Designing a small helical binder for carbon monoxide dehydrogenase subunit G

Let's begin with a tyrosine. It sits on a helix of our target, carbon monoxide dehydrogenase subunit G from Bacillales, and side chains from two helices of our 81-residue minibinder gather around it. From there the site runs past a proline-bearing loop to a set of strands and a largely hydrophobic loop between them.

Here is the target: MPNGEHFIDILVPIQDVWDFVSRLDKWAPLVPGYISHEILNDRQSTWTFVGDLGIMKKEISMKVDITNWKEPTEVVFDLTGLNENFIGGGFFKAEALSANLTRMTGCLDITAKGLKGPVANGLLKSYIPQTAKELTEAVAEKIAANKKVKA

And here is the starting binder: LRRHHHRHLSPETQREQDEILREYKRILREYKRRHGGNAMAMIMAFLVLVSYGDKLSEKYGGFDAEDMIYLAEEAFRELLQ

The predicted pose of the binder on its target:
Amino acid sequence: MPNGEHFIDILVPIQDVWDFVSRLDKWAPLVPGYISHEILNDRQSTWTFVGDLGIMKKEISMKVDITNWKEPTEVVFDLTGLNENFIGGGFFKAEALSANLTRMTGCLDITAKGLKGPVANGLLKSYIPQTAKELTEAVAEKIAANKKVKA
Amino acid sequence: LRRHHHRHLSPETQREQDEILREYKRILREYKRRHGGNAMAMIMAFLVLVSYGDKLSEKYGGFDAEDMIYLAEEAFRELLQ
Repeated sequence: MPNGEHFIDILVPIQDVWDFVSRLDKWAPLVPGYISHEILNDRQSTWTFVGDLGIMKKEISMKVDITNWKEPTEVVFDLTGLNENFIGGGFFKAEALSANLTRMTGCLDITAKGLKGPVANGLLKSYIPQTAKELTEAVAEKIAANKKVKA
Repeated sequence: LRRHHHRHLSPETQREQDEILREYKRILREYKRRHGGNAMAMIMAFLVLVSYGDKLSEKYGGFDAEDMIYLAEEAFRELLQ
């Protein structure tokens, strides 16, 4: 059931995909508004982003927990809002289609918490598929670019 | 679940609602122009717009925080069309 999944085929070996997606410090800065992060341990980190409308700015902080780590095929994580009331999760998966062609699948899901009040989960859900697509594509672009630099 | 869209509004309140909606659309169109419509950026814009709406609701006495969130949501839906 594709609720925020997107795949892209990258002309690189599966280990090149793994070396990138297994390191949150490489791909989380690709999220718009990235400011900073702090590594708490090998499975937990915090991340801060800014939304800037010009007339007002707001920092959005979250904790990331890695819940599964299966080299070279899968990293799974949970997201917890620290100053915004949301939970979520996602994964990156890699499948070797051939020695130099890898299918990478990215997945993201976010749910606003707060059972009473004006939180619009419907709007979040309308953006999740495109958000997953854009992140997966940005990661794939960086992976492809890394290959060109190393050449 | 309480929604503003089923209320009969006075002419003055309807005018104020239209003003707020117009302001929200202006802010969002400018933001989208700067960020290319990136979906994560638009999600963050919604969160910030809700915070701005709380500040703006002090100017418009007939609108509580839930009303302002509804108007922000409406502005986003129109922008996506």

All the structures and effects on binding that I describe are computed, and none is measured in a laboratory.

That tyrosine is the target's Y127. The binder's second helix spans the site, while its first meets target D52 and L53 and its third meets target L123 and Y127. We compare each mutant with the reference, meaning the best design so far, and mutations carry forward only when their mutant becomes the reference.

We start with E73F, in the third helix, which is predicted to be harmless. The glutamate only grazes target L123, whereas the phenylalanine lies against V119, G122 and L123. Covering more of this surface brings no clear gain, so the starting design remains the reference.

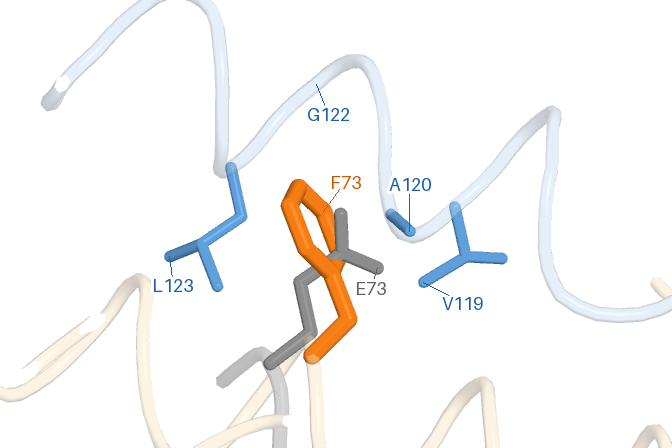
E73F, with the old side chain in gray, the new one in orange, and target V119, A120, G122 and L123 in blue. Throughout, dashed lines are the polar contacts of just the one model drawn; some don't hold up in repeat predictions, and the text doesn't count them.

M40Q, near the start of the second helix, is predicted to impair binding. The methionine nestles among target V31, P32 and T131, and with glutamine the binder cannot be placed reliably. The two side chains are similar in length, so the likely trouble is burying a polar amide in mostly nonpolar surroundings.

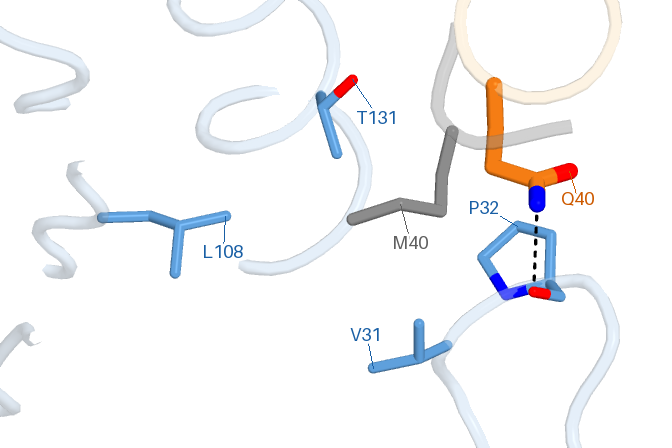
M40Q beside target V31, P32, L108 and T131.

Further along that helix, A45I leaves predicted binding about the same. The alanine just brushes target L53, and isoleucine reaches G51, D52 and L53. Other contacts slip, including that of binder Y31 with target L53, which may cancel any benefit.

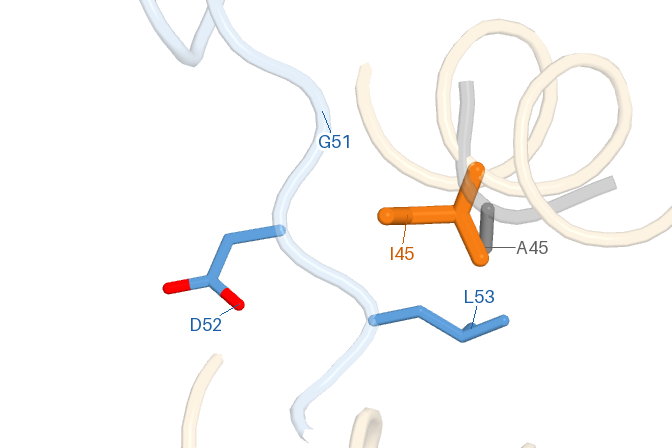
A45I with target G51, D52 and L53.

K55M, also in the second helix, is predicted to be harmless. Methionine rests against target M56, which the lysine hardly reaches. The pairing is chemically reasonable, but it is not enough to displace the reference.

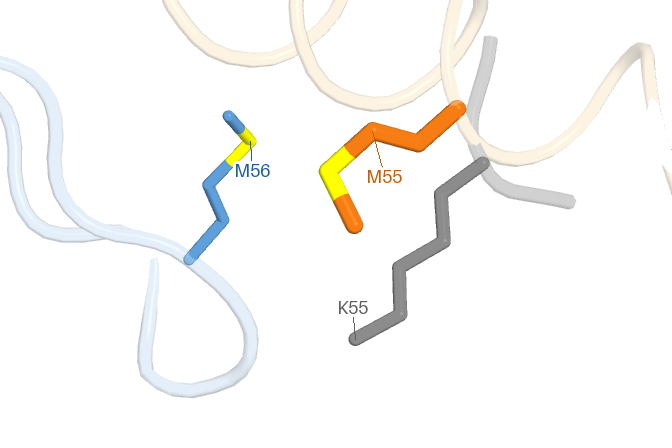
K55M next to target M56.

Now take F76M, in the third helix, which is predicted to improve binding. Both side chains touch target L123 and Y127, so the differences lie elsewhere. Binder R77 now meets target L123 and hydrogen-bonds to the backbone of G122, and binder I27 reaches target I55, although binder A39 leaves Y127. Perhaps the flexible methionine lets the helices settle more comfortably. This mutant becomes the reference.

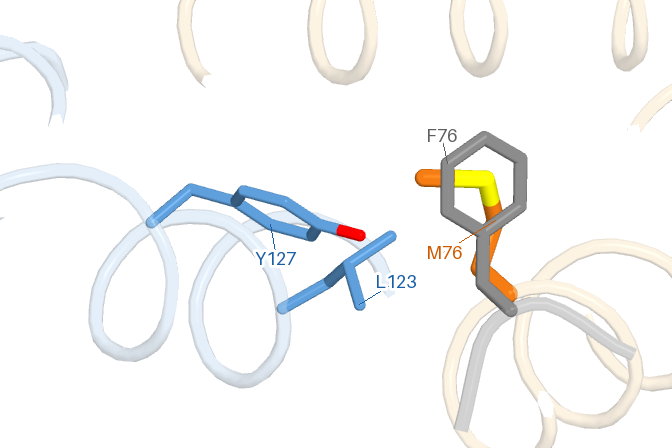
F76M alongside target L123 and Y127.

With A41R, in the second helix, predicted binding is essentially unchanged. Arginine touches target P32, just as alanine does. The backbone of binder M40 gains a hydrogen bond to target E134, while binder R34, N38 and R77 lose theirs to the target. The longer side chain seems to be accommodated without adding much.

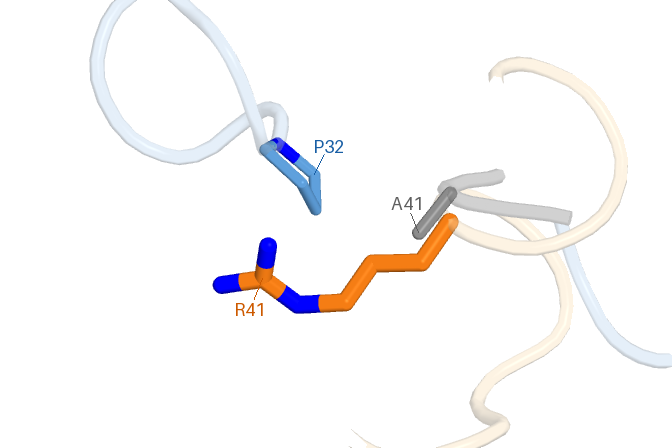
A41R near target P32.

L80F, at the end of the third helix, is predicted to be harmless. Leucine and phenylalanine both lean on target Y127, and the hydrogen bond from binder R77 drops out. Offering the tyrosine an aromatic partner here has no evident advantage.

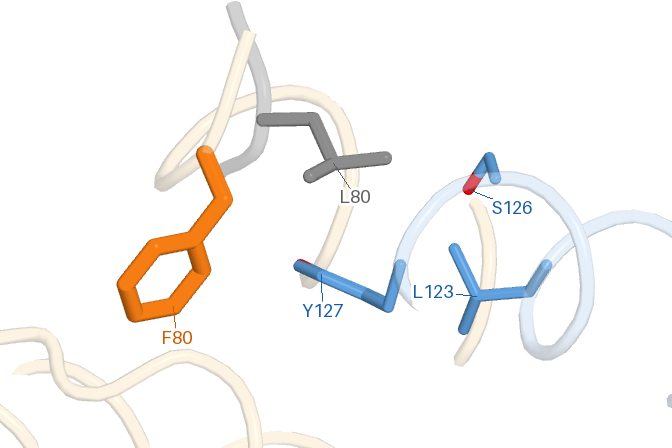
L80F with target L123, S126 and Y127.

Back in the second helix, M40L is predicted neither to improve nor to impair binding. Leucine keeps the methionine's contacts with target V31, P32 and T131, and a backbone hydrogen bond to T131 appears. Set beside the glutamine result, this suggests that the position needs hydrophobic character more than it needs methionine itself.

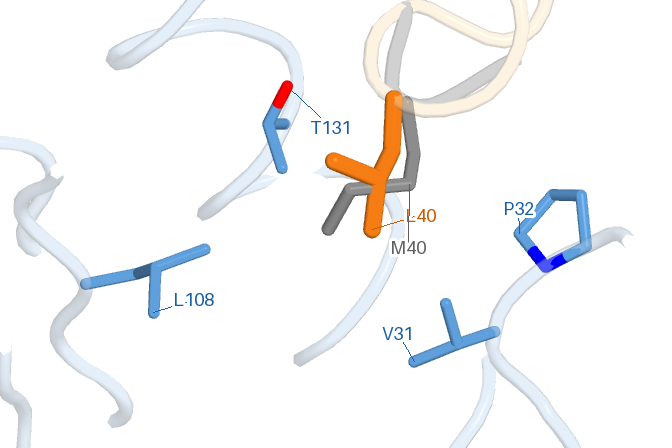
M40L among target V31, P32, L108 and T131.

Y31N, in the first helix, is predicted to be harmful. The tyrosine lies across target D52 and L53, while the shorter asparagine scarcely reaches D52. Binder R34 also loses its hydrogen bond to the backbone of target D52, and binder R77 lets go of target G122 and L123. The broad ring probably helps seat the first helix on the target.

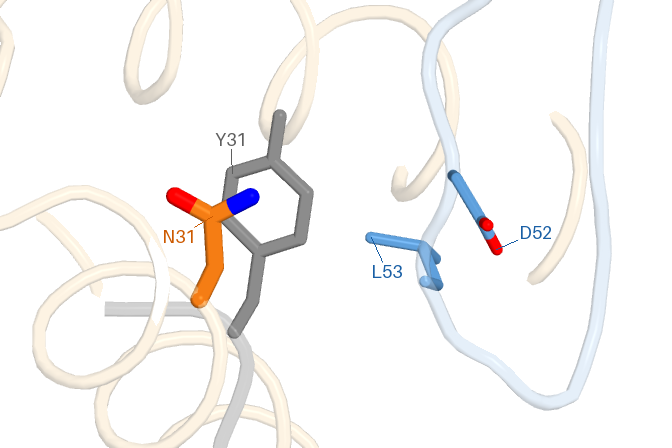
Y31N facing target D52 and L53.

At the start of the second helix, A39S is predicted to be harmless. Serine retains the alanine's contacts with target Q130 and T131 and its backbone hydrogen bond to E134, and adds a side-chain bond to that same glutamate. But binder N38 loses its own bond to E134, so we may simply be trading donors.

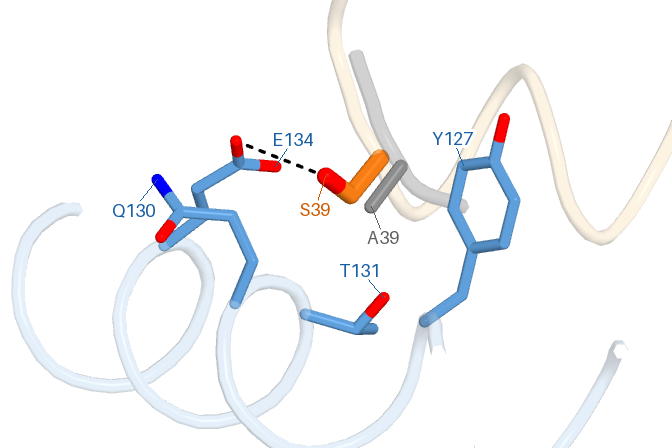
A39S with target Y127, Q130, T131 and E134.

A45K, in the middle of that helix, is predicted to impair binding severely. Where alanine lightly touches target L53, lysine leaves us with no dependable model of the complex. Isoleucine is tolerated here in the starting design, so I suspect the charge or length of lysine beside that leucine, more than added bulk as such.

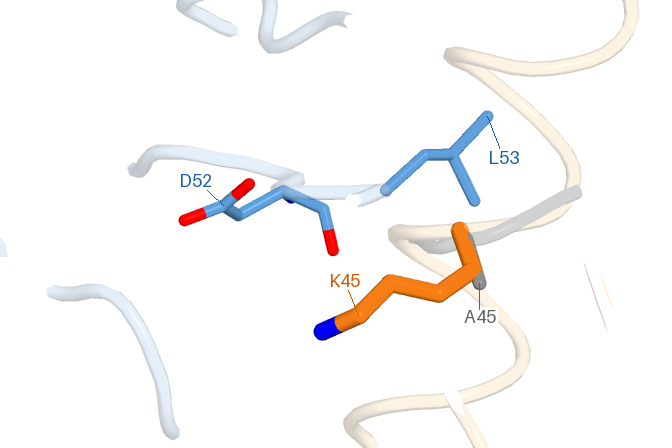
A45K beside target D52 and L53.

One turn along is V48I, and it is predicted to be very harmful. Valine fits among target G51, L53, M56 and K58, and isoleucine keeps only G51 and K58. The first helix changes partners too: binder I27 leaves target I55 and binder Y31 leaves target D52, while binder E30 and R34 meet target L53. The fit is apparently so close that one extra carbon disturbs it.

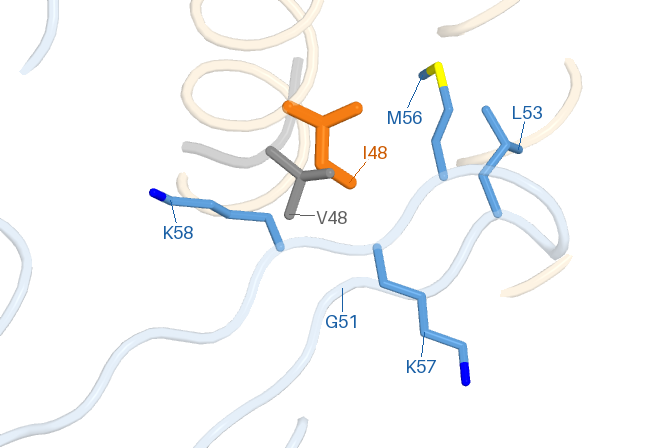
V48I among target G51, L53, M56, K57 and K58.

The next mutant combines I27Q in the first helix with M44F and A45S in the second, and it is predicted to impair binding greatly. In the reference, binder I27 touches target L53 and I55, binder M44 sits on target F49, V50 and I60, and binder A45 skims L53. The mutant has no trustworthy placement. Polar groups beside the hydrophobic loop or a ring crowding the strands could be responsible, but we cannot separate them.

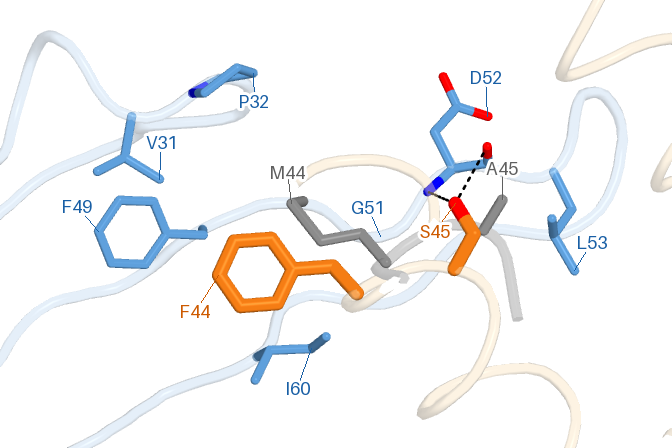
M44F and A45S with target V31, P32, F49, G51, D52, L53 and I60.

M40F, in the second helix, is predicted to be helpful. Phenylalanine keeps target V31, P32 and T131 and extends to target F49. A backbone hydrogen bond to T131 appears, as does a bond from binder S51 to target K58, but both also appear with leucine, which brings no gain. The ring's reach to F49 is therefore the likelier explanation. The reference now carries M40F and F76M.

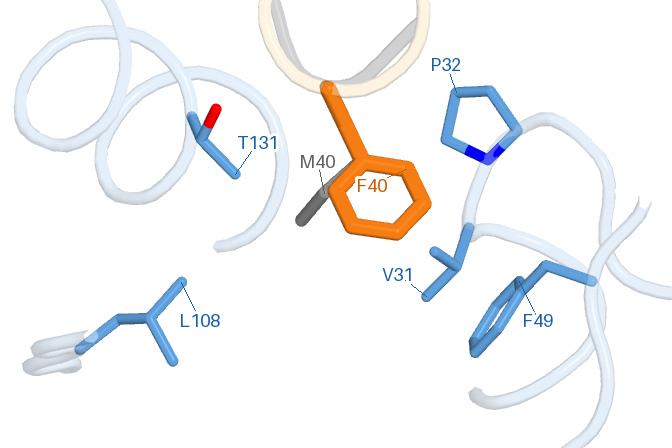
M40F among target V31, P32, F49, L108 and T131.

Now consider R34L in the first helix, N38K in the following loop and V48Y in the second helix. Together they are predicted to be very harmful. They remove the side chains that hydrogen-bond to the target's D52 backbone and to E134, and put a large ring in the valine's place against target G51, L53 and M56. No convincing bound arrangement emerges. The isoleucine result makes V48Y a suspect, though any of the three could contribute.

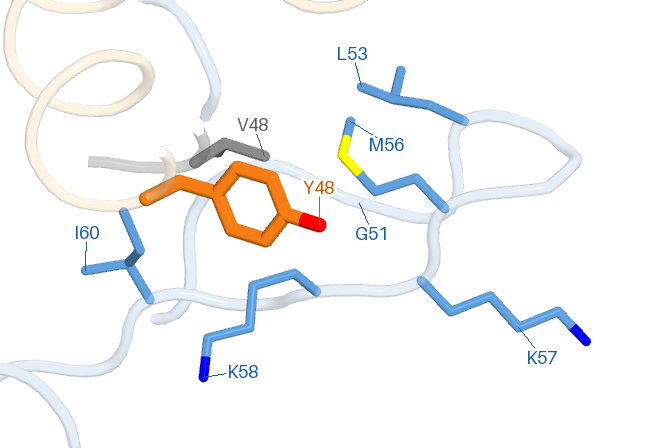
V48Y with target G51, L53, M56, K57, K58 and I60.

In the third helix, R77N is predicted to be harmless. In this reference the arginine touches target L123 but no longer bonds to G122, and asparagine makes only glancing contact with L123. The arginine's contact seems dispensable, and the reference stays as it is.

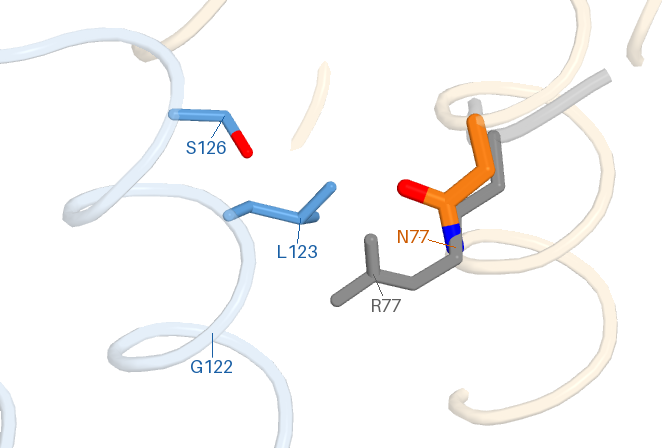
R77N near target G122, L123 and S126.

Combining S51D in the second helix with E73F and L80R in the third is predicted to improve binding. The aspartate turns the serine's hydrogen bond with target K58 into a salt bridge, although it lies near the like charge of target E84. The phenylalanine adds target G122 to the glutamate's contacts with V119 and L123. The arginine stays on target Y127, as leucine does, and also touches S126 and hydrogen-bonds to its backbone. E73F alone makes no clear difference in the starting design, which hints at the new polar interactions, but no mutation is isolated in this background. All three are kept.

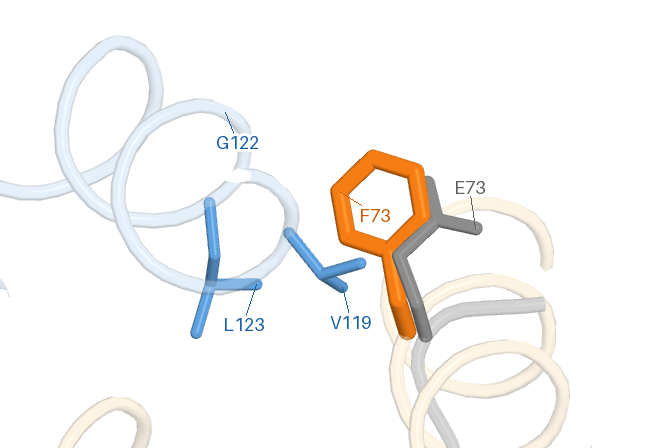
E73F against target V119, G122 and L123.

That mutant is the best design overall. It carries M40F, S51D, E73F, F76M and L80R, its interface is modelled with confidence, and it is predicted to bind far better than the start.

Here is its sequence: LRRHHHRHLSPETQREQDEILREYKRILREYKRRHGGNAFAMIMAFLVLVDYGDKLSEKYGGFDAEDMIYLAFEAMRELRQ

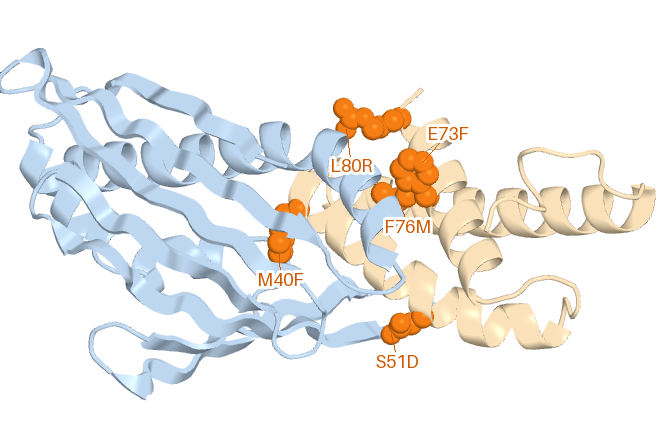
The whole final complex, with the target in pale blue, the binder in pale orange and the side chains that differ from the start as orange spheres.

So what does this target want? The predictions favor a hydrophobic face on the binder's second helix. At position 40 they prefer phenylalanine, which reaches target F49, and they accept methionine or leucine. At position 48 they favor keeping the compact valine. Binder M42, I43, M44, F46 and L47 fill out that face, although none is tested alone.

On the flanks, they favor tyrosine at binder position 31, over target D52 and L53, and methionine at 76, against target L123 and Y127. As a group, they also favor aspartate at 51 for target K58, phenylalanine at 73 along the target helix, and arginine at 80 for the backbone of target S126.

They argue against glutamine at 40, asparagine at 31, lysine at 45 and extra bulk at 48. And simply adding hydrophobic contact at binder position 45, 55 or 73 leaves predicted binding about where it is.